# A nanobody against the endoribonuclease VapD

The target is the endoribonuclease VapD from Nostocales, possibly a single domain of it.

Target sequence: MYAISFDMDIESLKQSYGDPYNNAYGEIKKVLSSHGFTRQQGSVYFGNESVNAVTCVLAVQDLSRRLPWFPVSVRDIRMLRIEENNDLLPAVQANLPNP

Starting nanobody (VHH): QVQLVESGGGLVQAGDSLRLSCAASGRTDDFIELGWFRQAPGKERERVASIDLRDDSTDYADSVKGRFTISRDNAKRTLYLQMNTLKPEDTAVYYCAALNYRTNLYWGQGTQVTVSS

Predicted structure:
């Protein structure tokens, strides 16, 4: 499974996109959703079963093409190949100390 | 410098088979994924098939599952697409793609496949 994680430079986003700059994230979501990504938390998106490494790169290139403010405003963007996605909530509960 | 060159396209009738080849030259030892894409007139380029080079797993678009087979020959540095039971909707320019671990994406020039009814 592949994921895309990104971080926006807020000052650049205010200058190039404008206000309210939070609407920019909705536009990013629309483009990434058209490439088979679903937002998990914040700016982390998981690809579906049809997403591979090439299609991750194509999705990012489509962001740059469709959203002229994106290349100047993105500070970091990563493609992550996820081998396992394990729920850690049980670990949070299980490690209670014995009094 | 990486170069990808497709061959094997042509005009065929529905139900026929074709085998496409993509010969790679230059530095190819850092590739992480190879694939075939196609673009029909007036449509966006779509994924057809891919091989993940880390585990040799393959993946196919639903429209071609059971009819197309991706494979590779590492000694010849060649990627193949065996296309069986061709349909008119398979008509497109077929492109070979390679991605390396630095996310450099390389494309071939494409080979035309035309399937007449």
């Amino acid at each position: 499974m592949y994921a895309i994680s990104f971080d926006m430079d807020i000052e650049s986003l205010k200058q190039s996109y404008g206000d309210p700059y939070n609407n920019a994230y909705g536009e990013i979501k629309k483009v990434l959703s058209s490439h088979g990504f679903t937002r998990q938390q914040g700016s982390v998106y998981f690809g579906n079963e049809s997403v591979n490494a090439v299609t991750c790169v194509l999705a990012v290139q489509d962001l740059s093409r469709r959203l002229p403010w994106f290349p100047v405003s993105v500070r970091d963007i990563r493609m992550l190949r996820i081998e396992e996605n394990n729920d850690l909530l049980p670990a949070v509960q299980a490690n209670l100390p014995n009094p | 410098q990486v170069q990808l060159v497709e061959s094997g396209g042509g005009l065929v009738q529905a139900g026929d088979s074709l085998r496409l080849s993509c010969a790679a030259s230059g530095r190819t030892d850092d590739f992480i994924e190879l694939g075939w894409f196609r673009q029909a007139p007036g449509k966006e380029r779509e994924r057809v098939a891919s091989i993940d080079l880390r585990d040799d797993s393959t993946d196919y678009a639903d429209s071609v599952k059971g009819r197309f087979t991706i494979s590779r020959d590492n000694a010849k540095r060649t990627l193949y697409l065996q296309m069986n039971t061709l349909k008119p909707e398979d008509t497109a320019v077929y492109y070979c793609a390679a991605l390396n671990y630095r996310t450099n994406l390389y494309w071939g020039q494409g080979t035309q496949v035309t399937v007449s009814s």

Residues are numbered sequentially along each chain, not by an antibody scheme. All structures and binding outcomes here are computed rather than measured, and may be mistaken.

The site includes a target helix bearing Ala53, Val54, Thr55, Val57 and Leu58, loop residues Ser50 and Asn52, and strand residues Tyr2 and Arg81. In the starting model, the binder meets the helix with Glu33 of CDR1, Leu99 and Leu105 of CDR3, and framework residues Phe37 and Trp107. Its CDR2 reaches the target's Asn52 and Arg81.

## 1. Arg54Ser

Replacing the binder's CDR2 Arg54 with serine ranks far lower than the starting design. The arginine lies against the target's Arg81 despite their like charges, and the serine variant yields no reliable model of the complex. The long side chain's packing may be worth more than the repulsion costs.

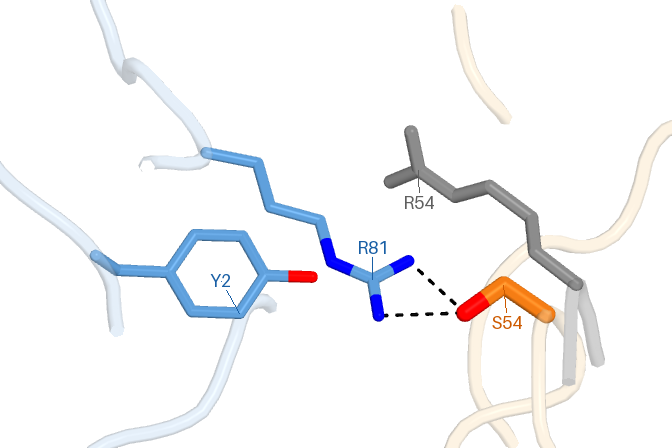
Arg54Ser beside target Tyr2 and Arg81, with the old side chain gray, the new one orange and target residues blue. Here and below, any dashes link polar atoms that lie close in one sampled model; the text goes by what most predictions agree on, which may be fewer bonds.

## 2. Leu53Thr

Leu53Thr, in CDR2, ranks about level with the start and is not kept. Neither side chain holds a lasting contact with the target, which probably explains the tolerance. The binder's Arg54 gains a hydrogen bond to target Tyr2 without evident benefit.

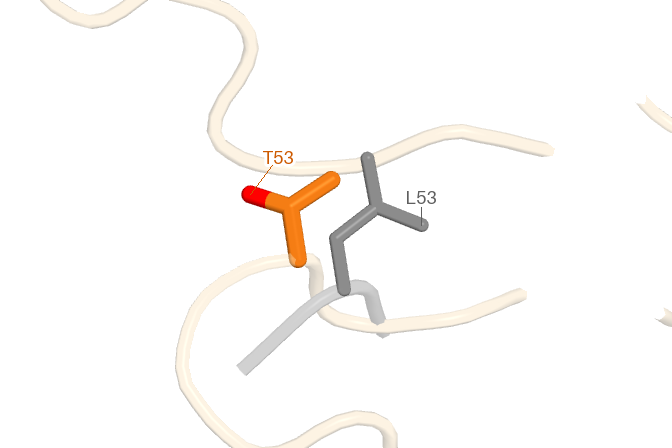
Leu53Thr, with no target residue near enough to draw.

## 3. Arg54Asp

With aspartate at binder position 54, the variant ranks far lower. A negative charge might seem a natural partner for the target's Arg81, but the arginine's packing is given up and no dependable pose emerges. Opposite charge evidently cannot stand in for the longer side chain.

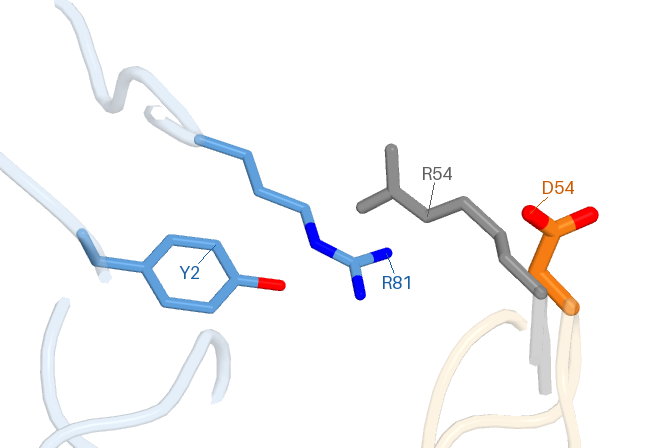
Arg54Asp near target Tyr2 and Arg81.

## 4. Ser50Asp

Ser50Asp in CDR2 leaves the ranking essentially unchanged and is set aside. Aspartate keeps serine's hydrogen bond to the target's Asn52 and also packs against it, while binder Phe37 loses touch with target Thr55. The gain and loss may cancel.

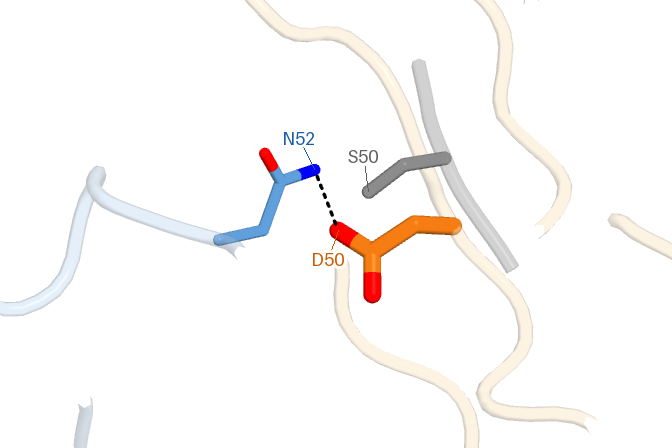
Ser50Asp beside target Asn52.

## 5. Asp59His

Histidine in place of CDR2 Asp59 ranks much the same, so the starting design stays. Aspartate only grazes the target's Glu49, and histidine finds no consistent partner, so little seems to be at stake in this pose. Binder Phe37 again comes away from target Thr55.

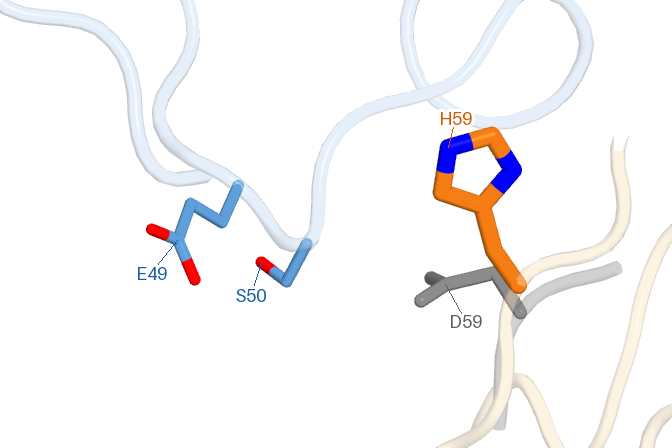
Asp59His near target Glu49 and Ser50.

## 6. Asp52His

Asp52His ranks higher and becomes the best design so far. This CDR2 position trades a salt bridge with the target's Arg81 for a hydrogen bond and packing against the same residue. A flat imidazole ring can lie against arginine while accepting a hydrogen bond, which may suit this surface better than charge alone. Binder Thr103 also comes to rest on target Val57.

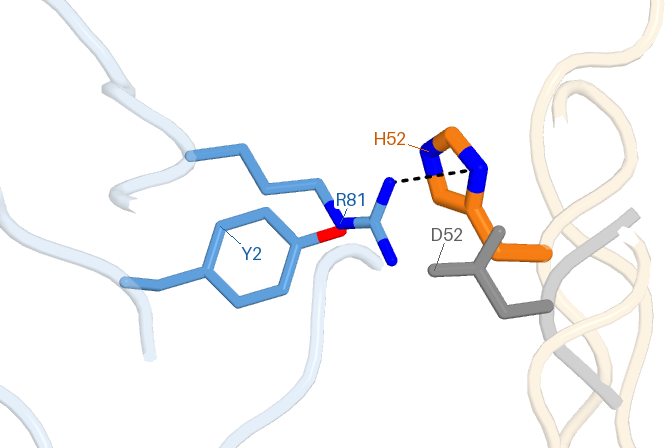
Asp52His beside target Tyr2 and Arg81.

## 7. Thr103Leu

Changing CDR3 Thr103 to leucine ranks lower than the best design so far. Threonine packs against the target's Val57, whereas leucine merely brushes Val57 and Met79, suggesting a poorer fit despite its greater hydrophobicity. Binder Glu33 and Arg47 gain hydrogen bonds, to target Tyr2 and the Glu49 backbone respectively, but Phe37 loses target Thr55.

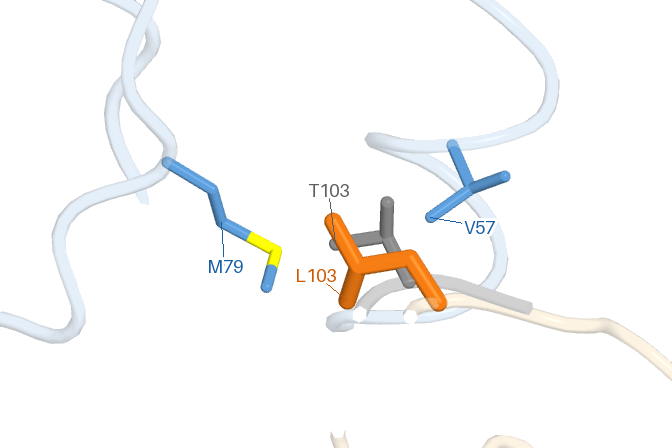
Thr103Leu near target Val57 and Met79.

## 8. Leu99Asn

The CDR3 mutation Leu99Asn ranks far lower. Leucine covers the target's Ala53, Val54 and Val57, and with asparagine the complex has no trustworthy pose. Although similar in size, asparagine would bring a polar amide to side chains that cannot hydrogen-bond with it.

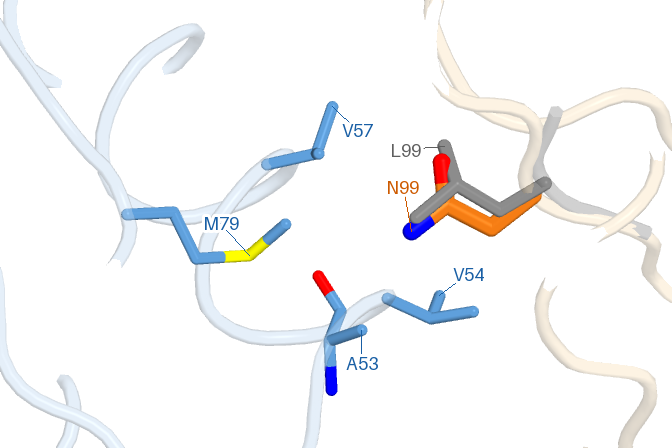
Leu99Asn laid onto the earlier design's pose, with target Ala53, Val54, Val57 and Met79.

## 9. His52Gln

Glutamine at binder position 52 ranks lower, and histidine stays. Glutamine still packs on the target's Arg81, but its hydrogen bond goes to Tyr2 instead. Of the residues tried here, only histidine both packs on Arg81 and bonds to it, which may be its advantage.

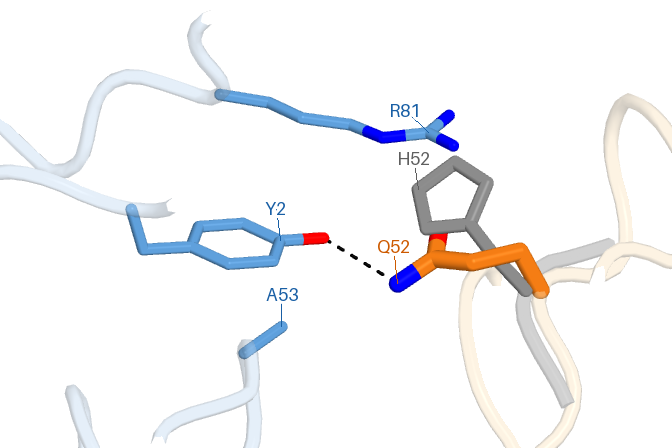
His52Gln among target Tyr2, Ala53 and Arg81.

## 10. Leu99Arg

Arginine at binder position 99 ranks far lower. Leucine's fit against the target's Ala53, Val54 and Val57 gives way to a complex too uncertain to interpret. Together with the asparagine variant, this suggests that the patch needs a nonpolar partner.

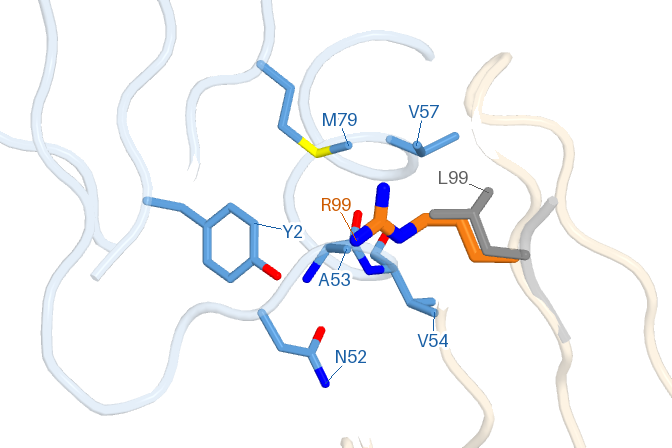
Leu99Arg laid onto the earlier design's pose, near target Ala53, Val54, Val57 and Met79.

## 11. Leu105Phe

Leu105Phe, also in CDR3, ranks far below the best design so far. Leucine nestles against the target's Val54, Val57 and Leu58, while the phenylalanine variant cannot be placed with confidence. Both residues are hydrophobic, so the larger, rigid ring is the likely obstacle.

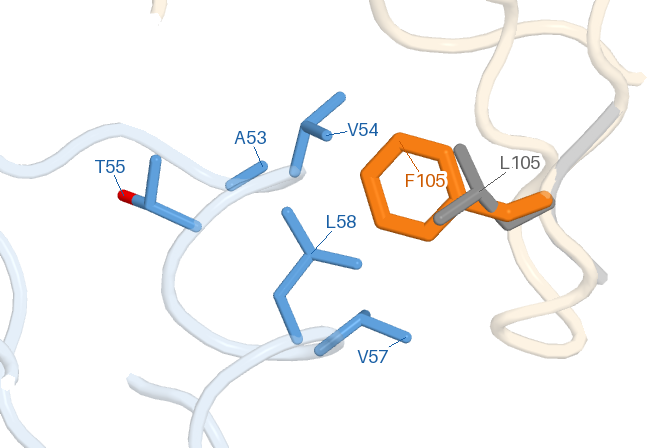
Leu105Phe laid onto the earlier design's pose, near target Val54, Val57 and Leu58.

## 12. Ser57Pro

Proline in place of CDR2 Ser57 ranks lower. Serine hydrogen-bonds to the target's Arg81, whereas proline has no hydroxyl and makes no stable contact. The bond from binder His52 to Arg81 also disappears, perhaps because proline alters the loop. New packing of binder Trp107 on target Val54 does not make up the difference.

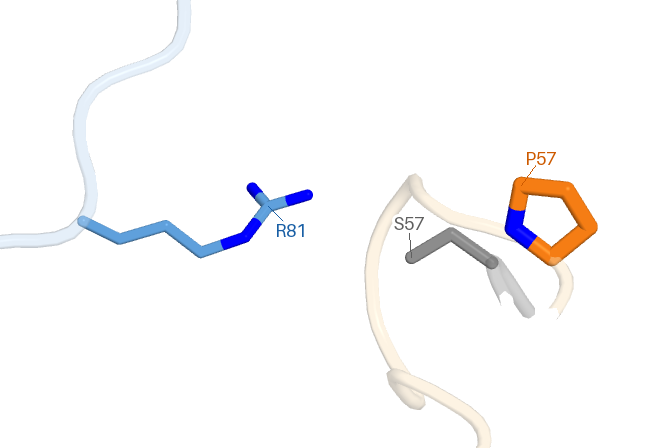
Ser57Pro near target Arg81.

## 13. Ser57Thr

Ser57Thr ranks higher and joins His52 in the best design so far. The contacts do not explain this: serine hydrogen-bonds to the target's Arg81, while threonine makes only glancing contact in this model. Threonine retains a hydroxyl, and its branched side chain might steady CDR2.

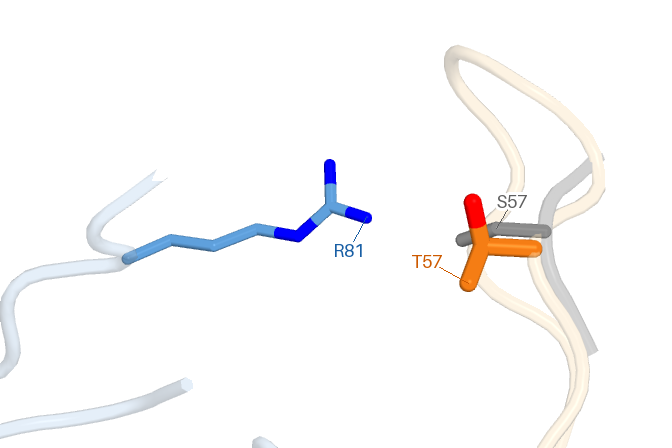
Ser57Thr near target Arg81.

## 14. Arg54Asn

The Arg54Asn variant ranks lower. In the best design so far, the binder's arginine sits near target Arg81 and forms a salt bridge with target Glu83. Asparagine hydrogen-bonds to Arg81 but gives up that bridge, while binder Glu33 gains a bond to target Asn52. Like serine and aspartate, asparagine lacks the reach and positive charge that seem useful here.

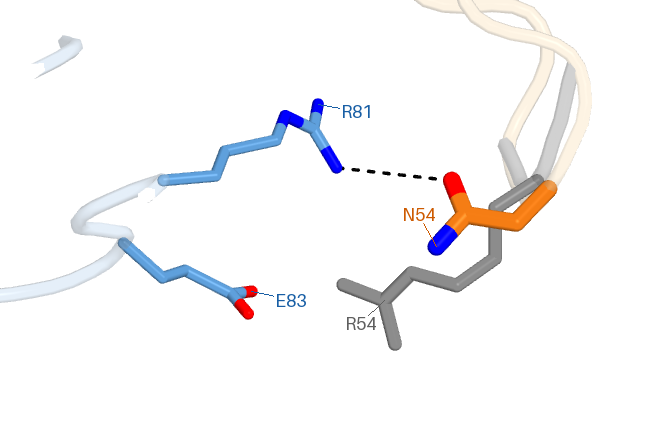
Arg54Asn near target Arg81 and Glu83.

## 15. Ser50Gly

Glycine at binder position 50 ranks higher and is carried forward. Serine's hydrogen bond and packing with the target's Asn52 dwindle to a light touch, and binder Asp59 takes up both roles. Binder Glu33 now packs on target Val54 but loses its hydrogen bonds to the backbone of Ala53 and Val54. The benefit may come from this rearrangement of neighbors.

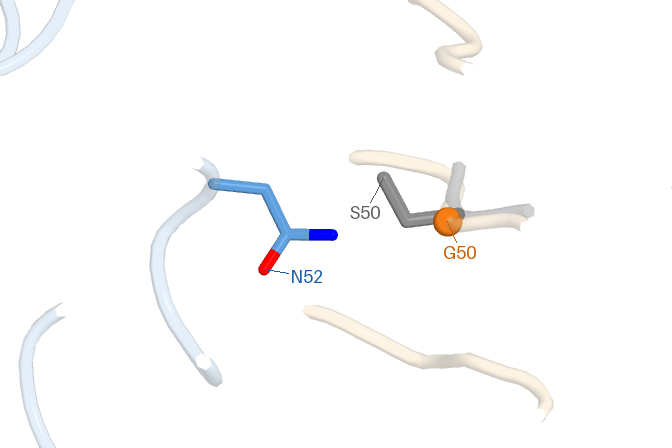
Ser50Gly beside target Asn52.

## 16. Gly50Phe

Gly50Phe ranks about even with the best design so far, and glycine is retained. The ring packs on the target's Asn52 and Val54, and binder Glu33 recovers its backbone hydrogen bonds. However, binder Asp59 stops packing on Asn52, and Phe37 and Arg47 stop packing on target Thr55. Such different residues ranking alike suggests alternative ways to fill this region, with no requirement for smallness.

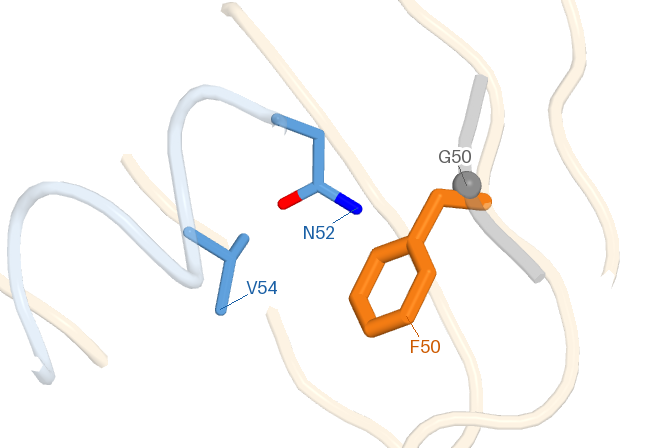
Gly50Phe beside target Asn52 and Val54.

## What the target wants

The best design overall combines Ser50Gly, Asp52His and Ser57Thr, all in CDR2, and ranks far higher than the start, with a confidently predicted interface.

Final sequence: QVQLVESGGGLVQAGDSLRLSCAASGRTDDFIELGWFRQAPGKERERVAGIHLRDDTTDYADSVKGRFTISRDNAKRTLYLQMNTLKPEDTAVYYCAALNYRTNLYWGQGTQVTVSS

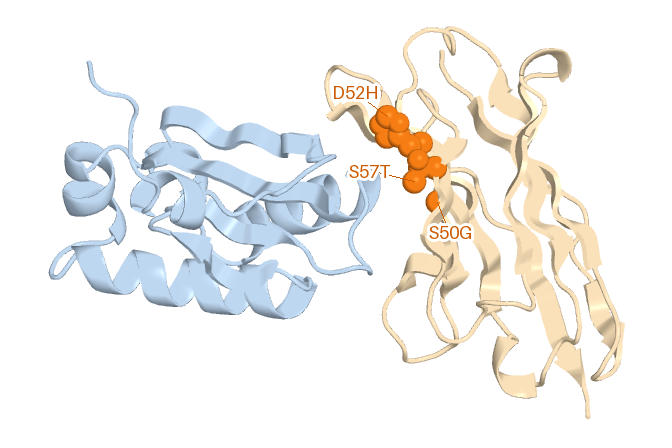
The final complex, with the target pale blue, the binder pale orange and side chains that differ from the start as orange spheres.

On the target helix, the predictions favor closely fitting nonpolar side chains. Binder Leu99 and Leu105 cover Ala53, Val54, Val57 and Leu58, supported by Glu33, Phe37, Thr103 and Trp107, of which only Thr103 was varied. They disfavor polar or charged replacements at 99, an aromatic ring at 105 and leucine at 103.

Around the target's Arg81, they favor packing combined with polar bonds. Binder His52 supplies both, Asp55 forms a salt bridge, and Thr57 hydrogen-bonds to Arg81 in the final model. Binder Arg54 reaches target Glu83 and is best kept despite the like charge nearby. Short replacements at 54, glutamine at 52 and proline at 57 are changes to avoid.

Near the target's Asn52, the predictions allow more freedom: binder position 50 does about equally well with glycine, which leaves the hydrogen bonding to Asp59, or with phenylalanine, which packs there itself.